Side-chain swaps in a nanobody designed against a DUF4160 domain-containing protein from Burkholderiales

The starting design is a 118-residue nanobody (VHH) modelled against a DUF4160 domain-containing protein from Burkholderiales, whose sequence here may represent just one domain. All structures and binding outcomes are computed, and none is measured experimentally.

Target sequence: MKPKIAWVILNMPAVLPPFRAWRIVIYPNDHRPPHVHVLGVEEHARFELLCDLARVKLYSQKGFTLQQLRQLAAYLTRHIGQLCQQWENIHG

Starting nanobody: QVQLQESGGGLVQPGGSLRLSCAASGSISNLFAIGWYRQVPGKERELVATIRRSGRTNFADSARGRFTISRGNAKNTVYLQMNNLKPEDTAVYYCWSLGGGPGSGGTWGQGTQVTVSS

This is the structural model for those sequences.
Amino acid sequence: MKPKIAWVILNMPAVLPPFRAWRIVIYPNDHRPPHVHVLGVEEHARFELLCDLARVKLYSQKGFTLQQLRQLAAYLTRHIGQLCQQWENIHG
Amino acid sequence: QVQLQESGGGLVQPGGSLRLSCAASGSISNLFAIGWYRQVPGKERELVATIRRSGRTNFADSARGRFTISRGNAKNTVYLQMNNLKPEDTAVYYCWSLGGGPGSGGTWGQGTQVTVSS
């Protein structure tokens, strides 16, 4: 269940492969409602997971263009079931 | 990928009942969620009811109190019991599922028509 501590620290708990250079993560201590963070060098977005609707909703962002946000939403939506399951595995 | 086949639709009078079934081609016990949407021509599909692997259910306001959802994991089937049907419930009802594994998105059945009229 717990990976080696050094490996986890170096890699952060990513829940999907990166989309381009942007990492998709769920933090263990985040609050509901279910959401994911998308992290780039200068970019940050939070998407709410609408698990019963199989959609995501942009909650906040900095540094992304509208086209990038549409591409991110499409990517996250393509994997929404995995994200929802991982949120529940972590926050439960 | 799970394939979904709906049955149980038909014509019913207002106040009547119908039971929809959705048979899955594979195990439903590992799906994150499975349930029902409906669509009236010219409108987007809307949620009716879902049941999660945990057993947690969610209902649209228009369905709450009149519809129930259940699953038979051994039969890989999900059921929608619709009571006190109204003309506004007339729609194509689609089974829908959401897997929990890699690359999982929503999967739709082909739909079954429910018509509520005198």
């Amino acid at each position: 269940m717990k990976p080696k501590i050094a490996w986890v620290i170096l890699n952060m708990p990513a829940v999907l492969p990166p989309f381009r250079a942007w990492r998709i993560v769920i933090y263990p201590n985040d609050h509901r409602p279910p959401h994911v963070h998308v992290l780039g060098v200068e970019e940050h977005a939070r998407f709410e997971l609408l698990c019963d609707l199989a959609r995501v909703k942009l909650y906040s962002q900095k540094g992304f263009t509208l086209q990038q946000l549409r591409q991110l939403a499409a990517y996250l939506t393509r994997h929404i079931g995995q994200l929802c399951q991982q949120w529940e595995n972590i926050h439960g | 990928q799970v394939q979904l086949q709906e049955s149980g639709g038909g014509l019913v009078q207002p106040g009547g009942s119908l039971r929809l079934s959705c048979a899955a081609s594979g195990s439903i016990s590992n799906l994150f969620a499975i349930g029902w949407y409906r669509q009236v021509p010219g409108k987007e599909r809307e949620l009716v009811a879902t049941i999660r692997r945990s057993g947690r259910t969610n209902f649209a306001d228009s369905a709450r109190g009149r519809f129930t959802i259940s699953r038979g994991n051994a039969k890989n089937t999900v059921y929608l019991q619709m009571n006190n049907l109204k003309p506004e419930d007339t729609a194509v009802y689609y089974c829908w599922s959401l897997g929990g594994g890699p690359g999982s998105g929503g999967t739709w059945g082909q739909g079954t028509q429910v018509t509520v009229s005198s």

Numbering is sequential along each chain and follows no antibody scheme. The nanobody sits across two neighboring parts of the target: a short segment from Cys51 to Ala54, and a helical stretch from Thr77 to Glu88. The target's Asp52 hydrogen-bonds with the binder's CDR2 residues Thr50 and Asn58 and, through its backbone, with framework Tyr37. The binder's Arg52 forms salt bridges with the target's Asp52 and Glu88, and its Arg53 hydrogen-bonds to the target's Gln85.

From CDR1, Phe32 rests against the target's Cys51, Cys84, Gln85 and Glu88. In CDR3, Leu98 covers the target's Gly81, while the backbone of Gly103 and Ser104 hydrogen-bonds to the target's His79, Ile80 and Gly81. Each variant is built on and compared with the reference, the best design up to that point.

Variant 1. Against the target, Gly105→Leu makes for an essentially unchanged binder in the prediction. This CDR3 glycine only grazes the target's Thr77, Arg78 and Ile80. Leucine settles against Arg78, but the binder's Ser104 loses its backbone hydrogen bond to the target's Gly81, so gain and loss may cancel. The starting design remains the reference.

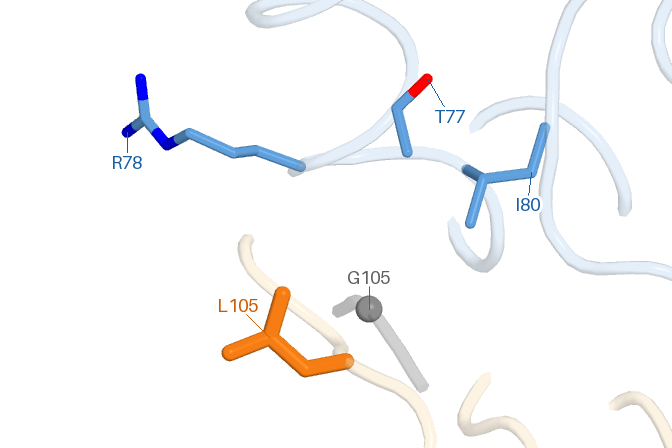
Gly105→Leu beside the target's Thr77, Arg78 and Ile80, with the old side chain in gray, the new one in orange and target residues in blue. Throughout, dashed lines are the polar contacts of just the one model drawn; a bond that most other predictions lack is treated as absent in the text.

Variant 2. The binder with Leu98→Tyr is expected to bind less avidly than the reference. Leucine lies over the target's Gly81, where the absence of a side chain lets it approach the helix closely. With tyrosine the nanobody cannot be placed reliably, perhaps because the longer, rigid ring does not fit this space. Leu98 is kept.

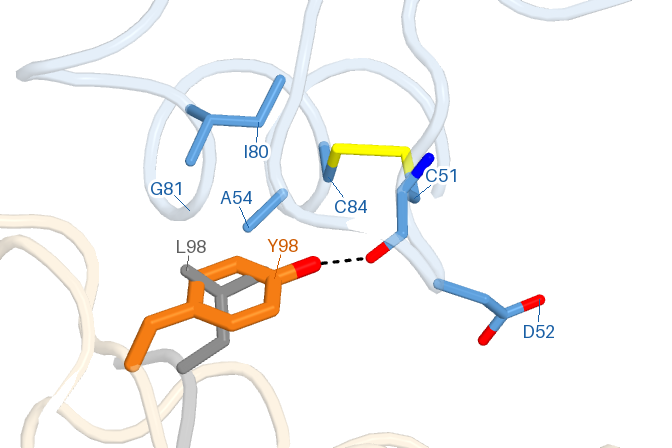
Leu98→Tyr among the target's Cys51, Asp52, Ala54, Ile80, Gly81 and Cys84.

Variant 3. The predicted effect of Ser104→Thr is neutral for binding. Serine makes backbone-to-backbone hydrogen bonds with the target's Ile80 and Gly81, whereas the branched threonine only skims the stretch from Arg78 to Gly81. Those bonds seem to contribute little overall, and the swap is not adopted.

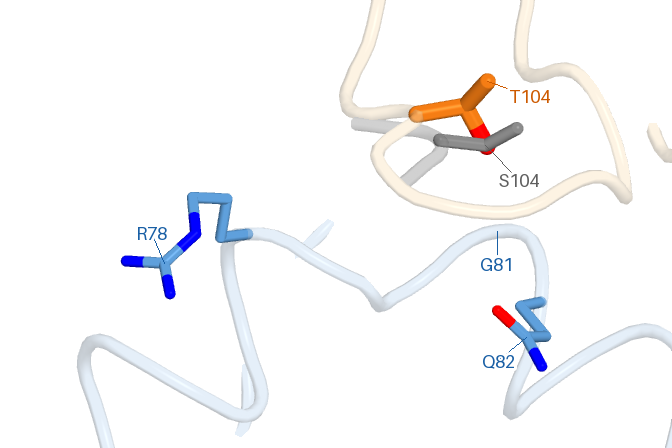
Ser104→Thr near the target's Arg78, Gly81 and Gln82.

Variant 4. Arg52→Phe in CDR2 makes for a far worse predicted binder. The arginine pairs with the acidic Asp52 and Glu88 of the target, and with phenylalanine the model finds no dependable binding arrangement. A ring that can neither balance their charge nor donate a hydrogen bond is probably a poor neighbor for these carboxylates. The arginine stays.

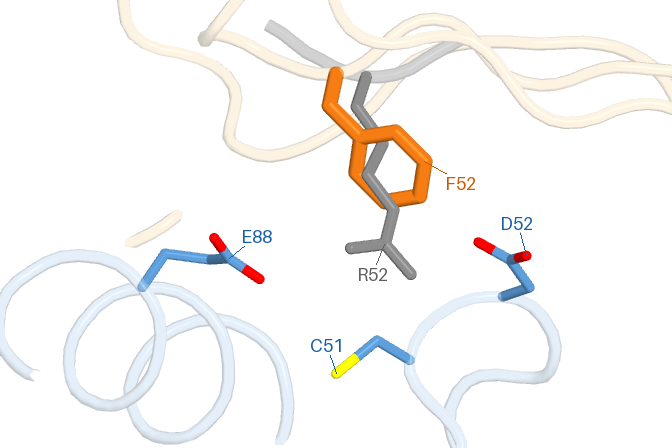
Arg52→Phe facing the target's Cys51, Asp52 and Glu88.

Variant 5. With Trp96→Tyr, the binder is expected to bind less avidly than the reference. This CDR3 tryptophan lightly touches the target's Cys51, Asp52 and Ala54, and tyrosine actually sits more firmly against Ala54, so the contacts do not explain the decline. The larger indole may help support the binder's own surface. Trp96 is retained.

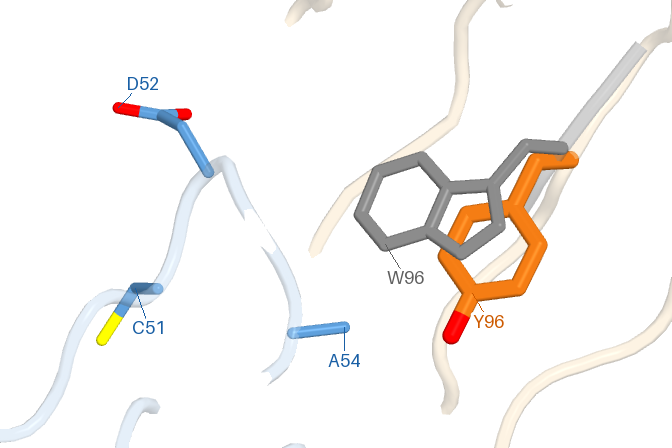
Trp96→Tyr next to the target's Cys51, Asp52 and Ala54.

Variant 6. Arg52→Tyr is predicted to be unfavorable for binding, though less severely than phenylalanine. The salt bridges to the target's Asp52 and Glu88 are again forfeited, and the nanobody's placement is uncertain. Tyrosine's hydroxyl may soften the penalty beside these acids, but no reliable structure confirms this. The reference stands.

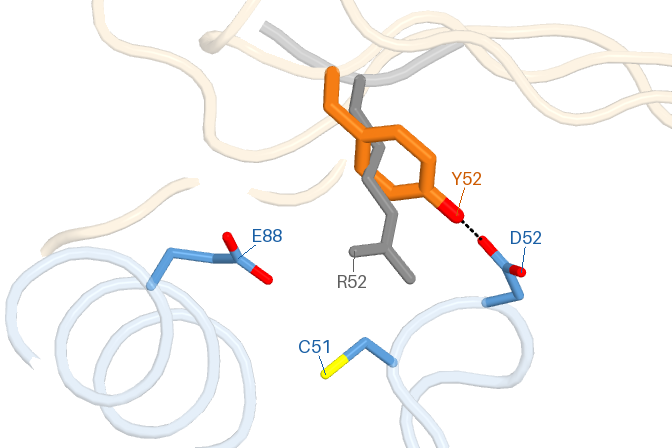
Arg52→Tyr with the target's Cys51, Asp52 and Glu88.

Variant 7. Against the target, Gly100→Asn makes for a binder of about the same predicted strength. The CDR3 glycine brushes the target's Gly81, Gln82 and Gln85. Asparagine leans on Gln85, and the binder's Pro102 gains contact with the target's Gln82. Extra contact with these polar side chains apparently adds little, and the swap is set aside.

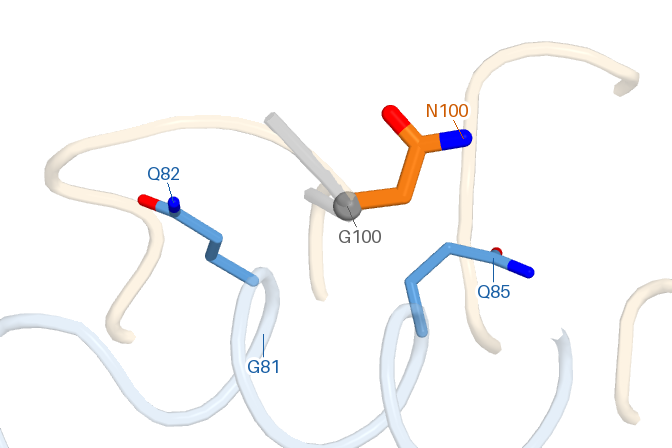
Gly100→Asn alongside the target's Gly81, Gln82 and Gln85.

Variant 8. The binder with Pro102→Ala is expected to bind about as avidly as the reference. Both residues make only glancing contact with the target's Gln82, which suggests that neither the proline ring nor its constraint on the CDR3 backbone matters much here. The reference is unchanged.

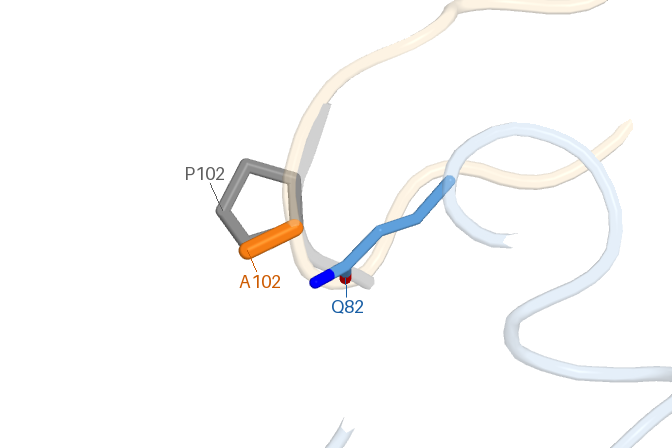
Pro102→Ala near the target's Gln82.

Variant 9. Together, Trp96→Gly and Gly100→Tyr are predicted to be unfavorable for binding. One removes a large ring near the target's Cys51, Asp52 and Ala54, and the other adds a ring near its Gly81, Gln82 and Gln85. The resulting complex is too uncertain to interpret. The decline is consistent with the earlier cost of replacing Trp96, but either swap could be responsible, and neither is kept.

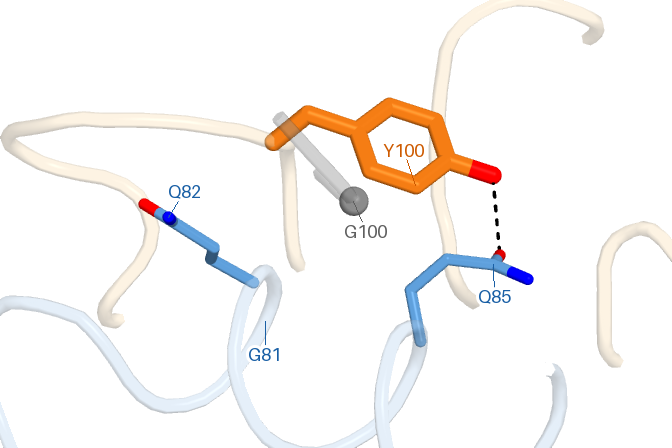
Gly100→Tyr beside the target's Gly81, Gln82 and Gln85.

Variant 10. Ala33→Ile in CDR1 makes for a better predicted binder. Alanine has no consistent contact with the target, while isoleucine reaches its Cys51, which the binder's neighboring Phe32 gives up. A branched hydrocarbon suits the largely nonpolar cysteine and plausibly fills space that alanine leaves empty. This variant becomes the reference.

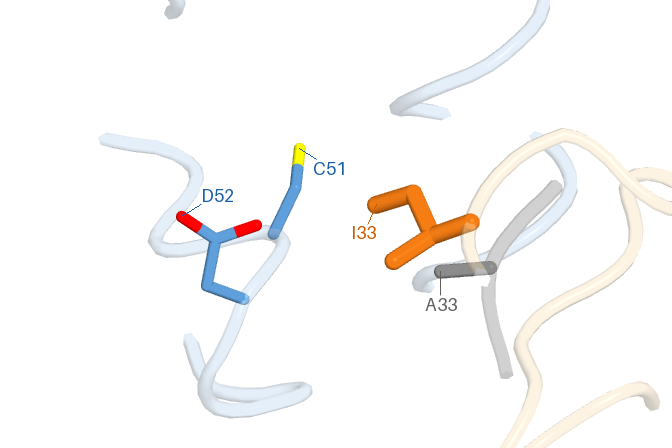
Ala33→Ile by the target's Cys51 and Asp52.

Variant 11. The binder with Arg52→Trp is expected to bind about as avidly as the new reference. In that reference, the arginine's salt bridge is with the target's Asp52. Tryptophan spreads across the target's Cys51, Asp52 and Glu88 and hydrogen-bonds to Asp52, so a positive charge is not indispensable. A broad ring with a well-placed donor may supply what phenylalanine and tyrosine do not, although those were tried without Ile33. Arginine is kept.

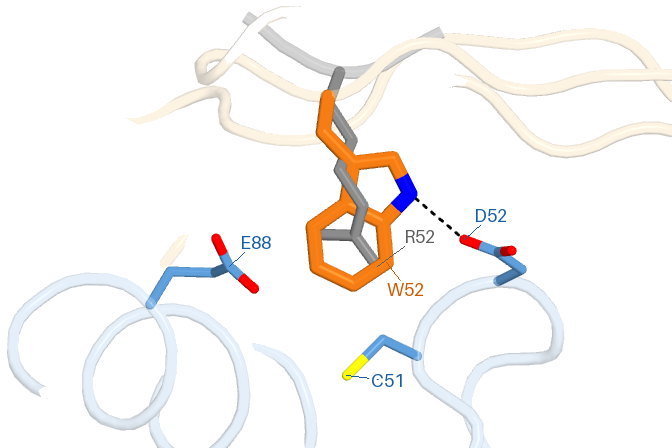
Arg52→Trp with the target's Cys51, Asp52 and Glu88.

Variant 12. The computed effect of Ser104→Arg is neutral for binding. Serine's backbone hydrogen bond to the target's Gly81 gives way to a passing contact with the target's Arg78. As with threonine, losing the backbone pairing has no clear cost, which points to a permissive position. Ser104 remains.

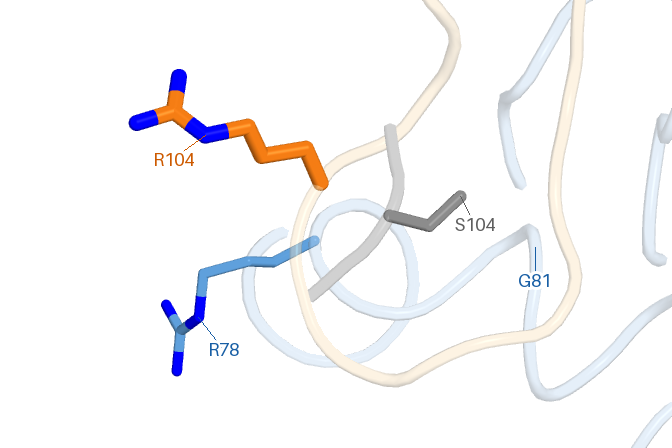
Ser104→Arg near the target's Arg78 and Gly81.

Variant 13. Thr50→His combined with Gly100→His makes for a far worse predicted binder. Thr50 sits against the target's Asp52 and hydrogen-bonds to it, while Gly100 only skirts the target's helix. With both histidines, no trustworthy complex emerges. Crowding at Asp52 is a plausible cause, but this variant cannot separate the swaps, and both are dropped.

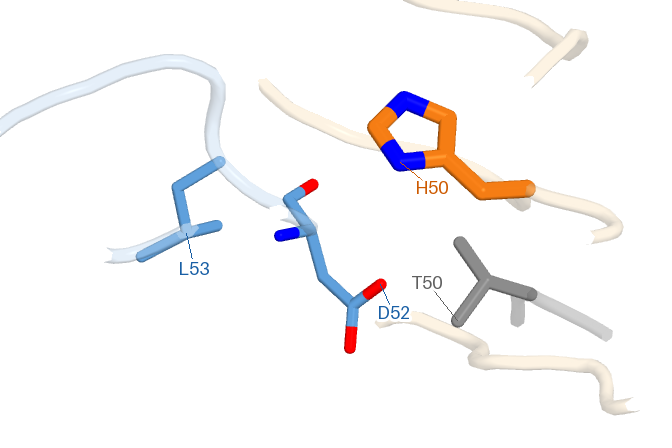
Thr50→His next to the target's Asp52 and Leu53.

Variant 14. The binder with Phe32→Ile and Gly99→Asp is expected to bind more avidly than the reference. Isoleucine preserves phenylalanine's contact with the target's Cys84 and Gln85, and aspartate, like glycine, only grazes the target's Gly81 and Gln82. The differences appear elsewhere: the binder's Leu98 now meets the target's Cys51, its Ser104 rests on the target's Arg78, and its Asn58 no longer presses against the target's Asp52. The loops may be seating better, though neither swap can be credited alone. Both are carried into the new reference.

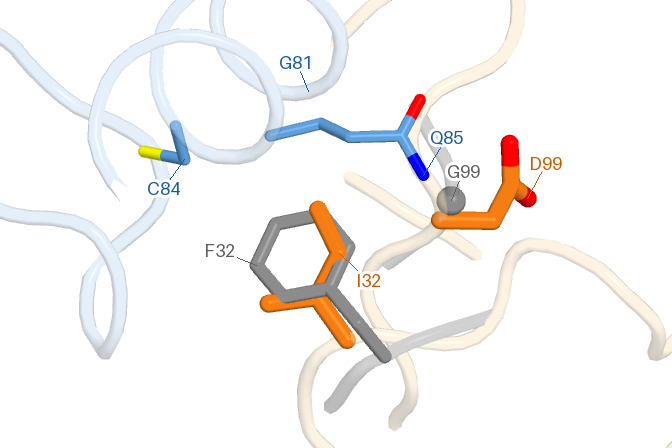
Phe32→Ile and Gly99→Asp with the target's Gly81, Cys84 and Gln85.

Variant 15. On this reference, Ser104→Thr is again predicted to be neutral for binding. Serine and threonine both lie against the target's Arg78, and the added methyl group brings no evident benefit. The swap is not adopted.

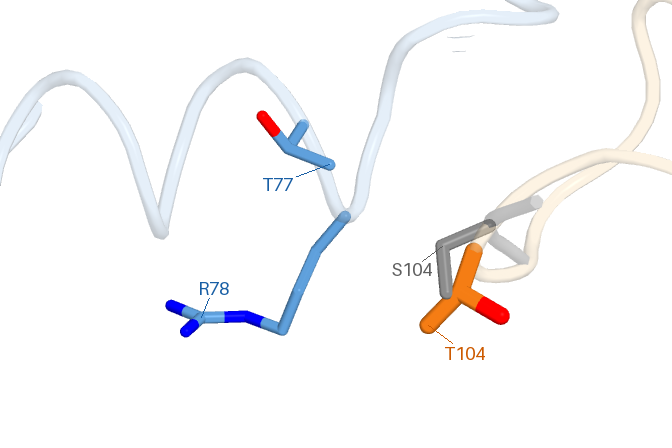
Ser104→Thr beside the target's Thr77 and Arg78.

Variant 16. Arg56→Lys with Asp99→Glu leaves predicted binding essentially unchanged. The binder's Arg56, in CDR2, touches the target's Arg32, bringing like charges together, and lysine makes no lasting target contact. Glutamate at 99 stays as peripheral as aspartate. The binder's Asn30 and the backbone of its Gly101 gain hydrogen bonds to the target's Gln85, and its Ser104 trades contact with the target's Arg78 for a backbone bond to Gly81. These seemingly helpful changes yield no net gain, and the reference stands.

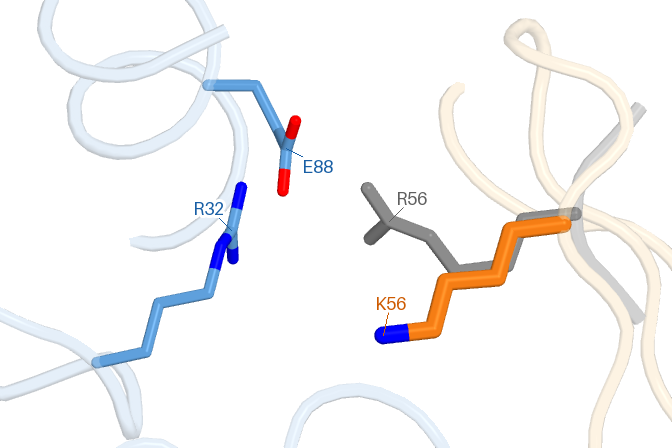
Arg56→Lys with the target's Arg32 and Glu88.

Variant 17. The binder with Asn30→Thr is expected to bind about as avidly as the reference. This CDR1 asparagine just reaches the target's Gln85, and threonine makes no persistent contact. The binder's Arg56 gains a salt bridge to the target's Glu88, but this too seems to matter little. Asn30 stays.

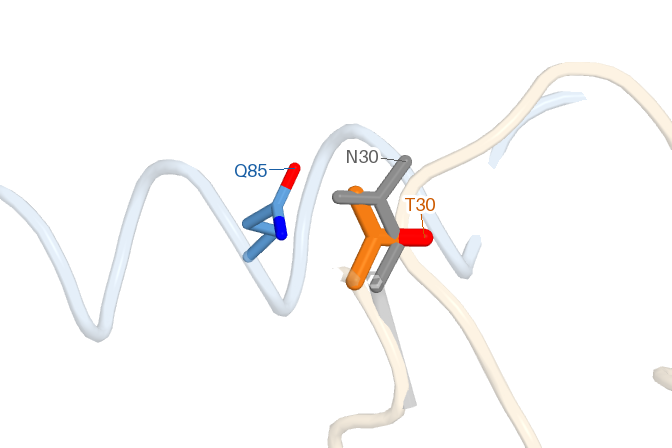
Asn30→Thr near the target's Gln85.

Variant 18. Thr50→His on its own is predicted to be strongly unfavorable for binding. Threonine fits closely against the target's Asp52, and with histidine the nanobody has no well-defined position. Histidine can form hydrogen bonds, so its size or shape is the likelier problem. This swap would probably suffice to explain variant 13, although the reference has since changed. Thr50 is kept.

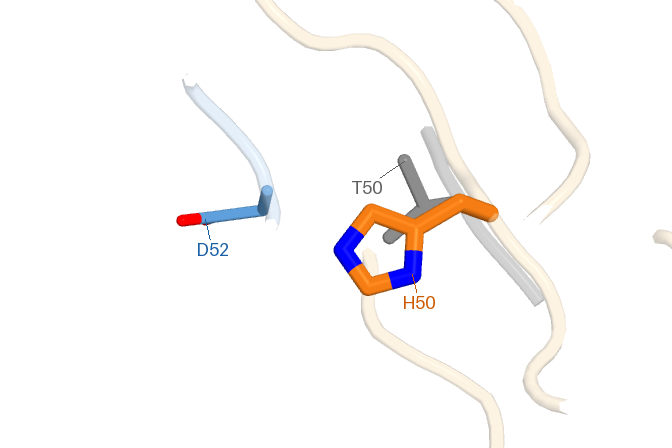
Thr50→His facing the target's Asp52.

Variant 19. Against the target, Gly106→Glu makes for a far better predicted binder. This CDR3 glycine has no regular target contact, whereas glutamate lies against the target's Ala54, presumably through its methylene groups. The binder's Ser104 also leaves the side-chain contact with the target's Arg78 and regains its backbone bond to Gly81. These contacts do not fully explain so large a gain, and no salt bridge appears. Replacing a flexible glycine may also steady the loop. The swap is carried forward.

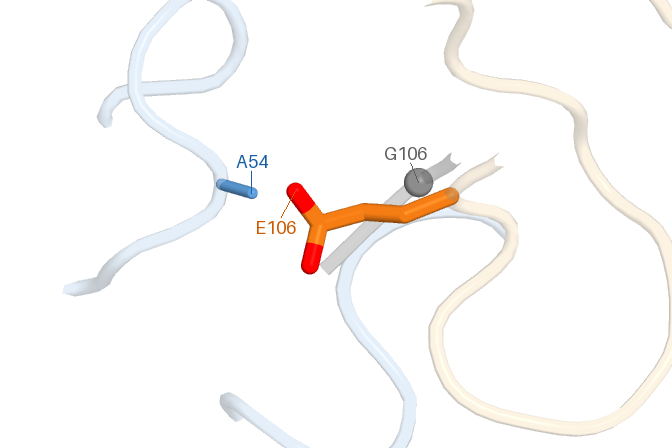
Gly106→Glu beside the target's Ala54.

Variant 19 is the best design overall. It carries Phe32→Ile, Ala33→Ile, Gly99→Asp and Gly106→Glu, has a confidently modelled interface, and is predicted to bind far better than the starting nanobody.

Final nanobody: QVQLQESGGGLVQPGGSLRLSCAASGSISNLIIIGWYRQVPGKERELVATIRRSGRTNFADSARGRFTISRGNAKNTVYLQMNNLKPEDTAVYYCWSLDGGPGSGETWGQGTQVTVSS

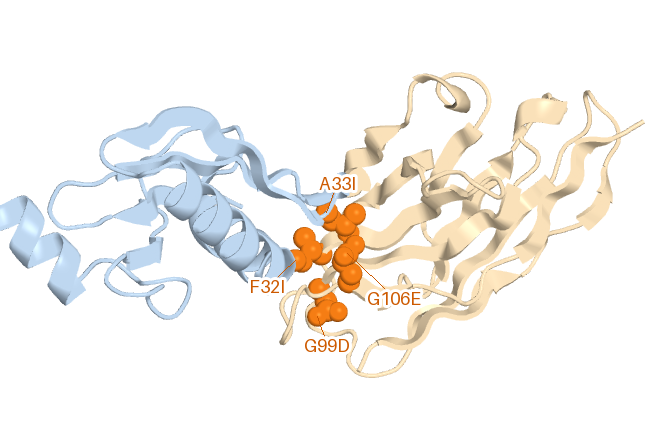
The whole final complex, with the target in pale blue, the binder in pale orange and the side chains that differ from the start as orange spheres.

For this target, the predictions favor a close polar fit around its Asp52. In the final design, the binder's Tyr37 hydrogen-bonds to that residue's backbone, Thr50 and Asn58 add hydrogen bonds, Arg52 supplies a salt bridge and Trp96 lies alongside. Binder position 50 is best left as the compact threonine, and position 96 as tryptophan. Position 52 favors arginine, or tryptophan, which can also donate a hydrogen bond to the carboxylate.

Around this center, the predictions favor medium-sized aliphatic side chains. The binder's Ile33 covers the target's Cys51 and Asp52, Leu98 its Cys51, Gly81 and Cys84, Ile32 its Cys84 and Gln85, and framework Leu47 its Leu53. The benefit of Ile33 is shown in isolation, while Ile32 is supported only jointly with Asp99. The largest predicted gain comes from glutamate at binder position 106, reaching the target's Ala54, though whether its charge matters is untested.

The binder's Ser104 ends with backbone bonds to the target's Arg78 and Gly81, yet this position tolerates other side chains, and single swaps at binder positions 30, 100, 102 and 105 make little predicted difference. In the binder, the predictions favor avoiding histidine at 50, phenylalanine or tyrosine at 52, and tyrosine at 96 or 98.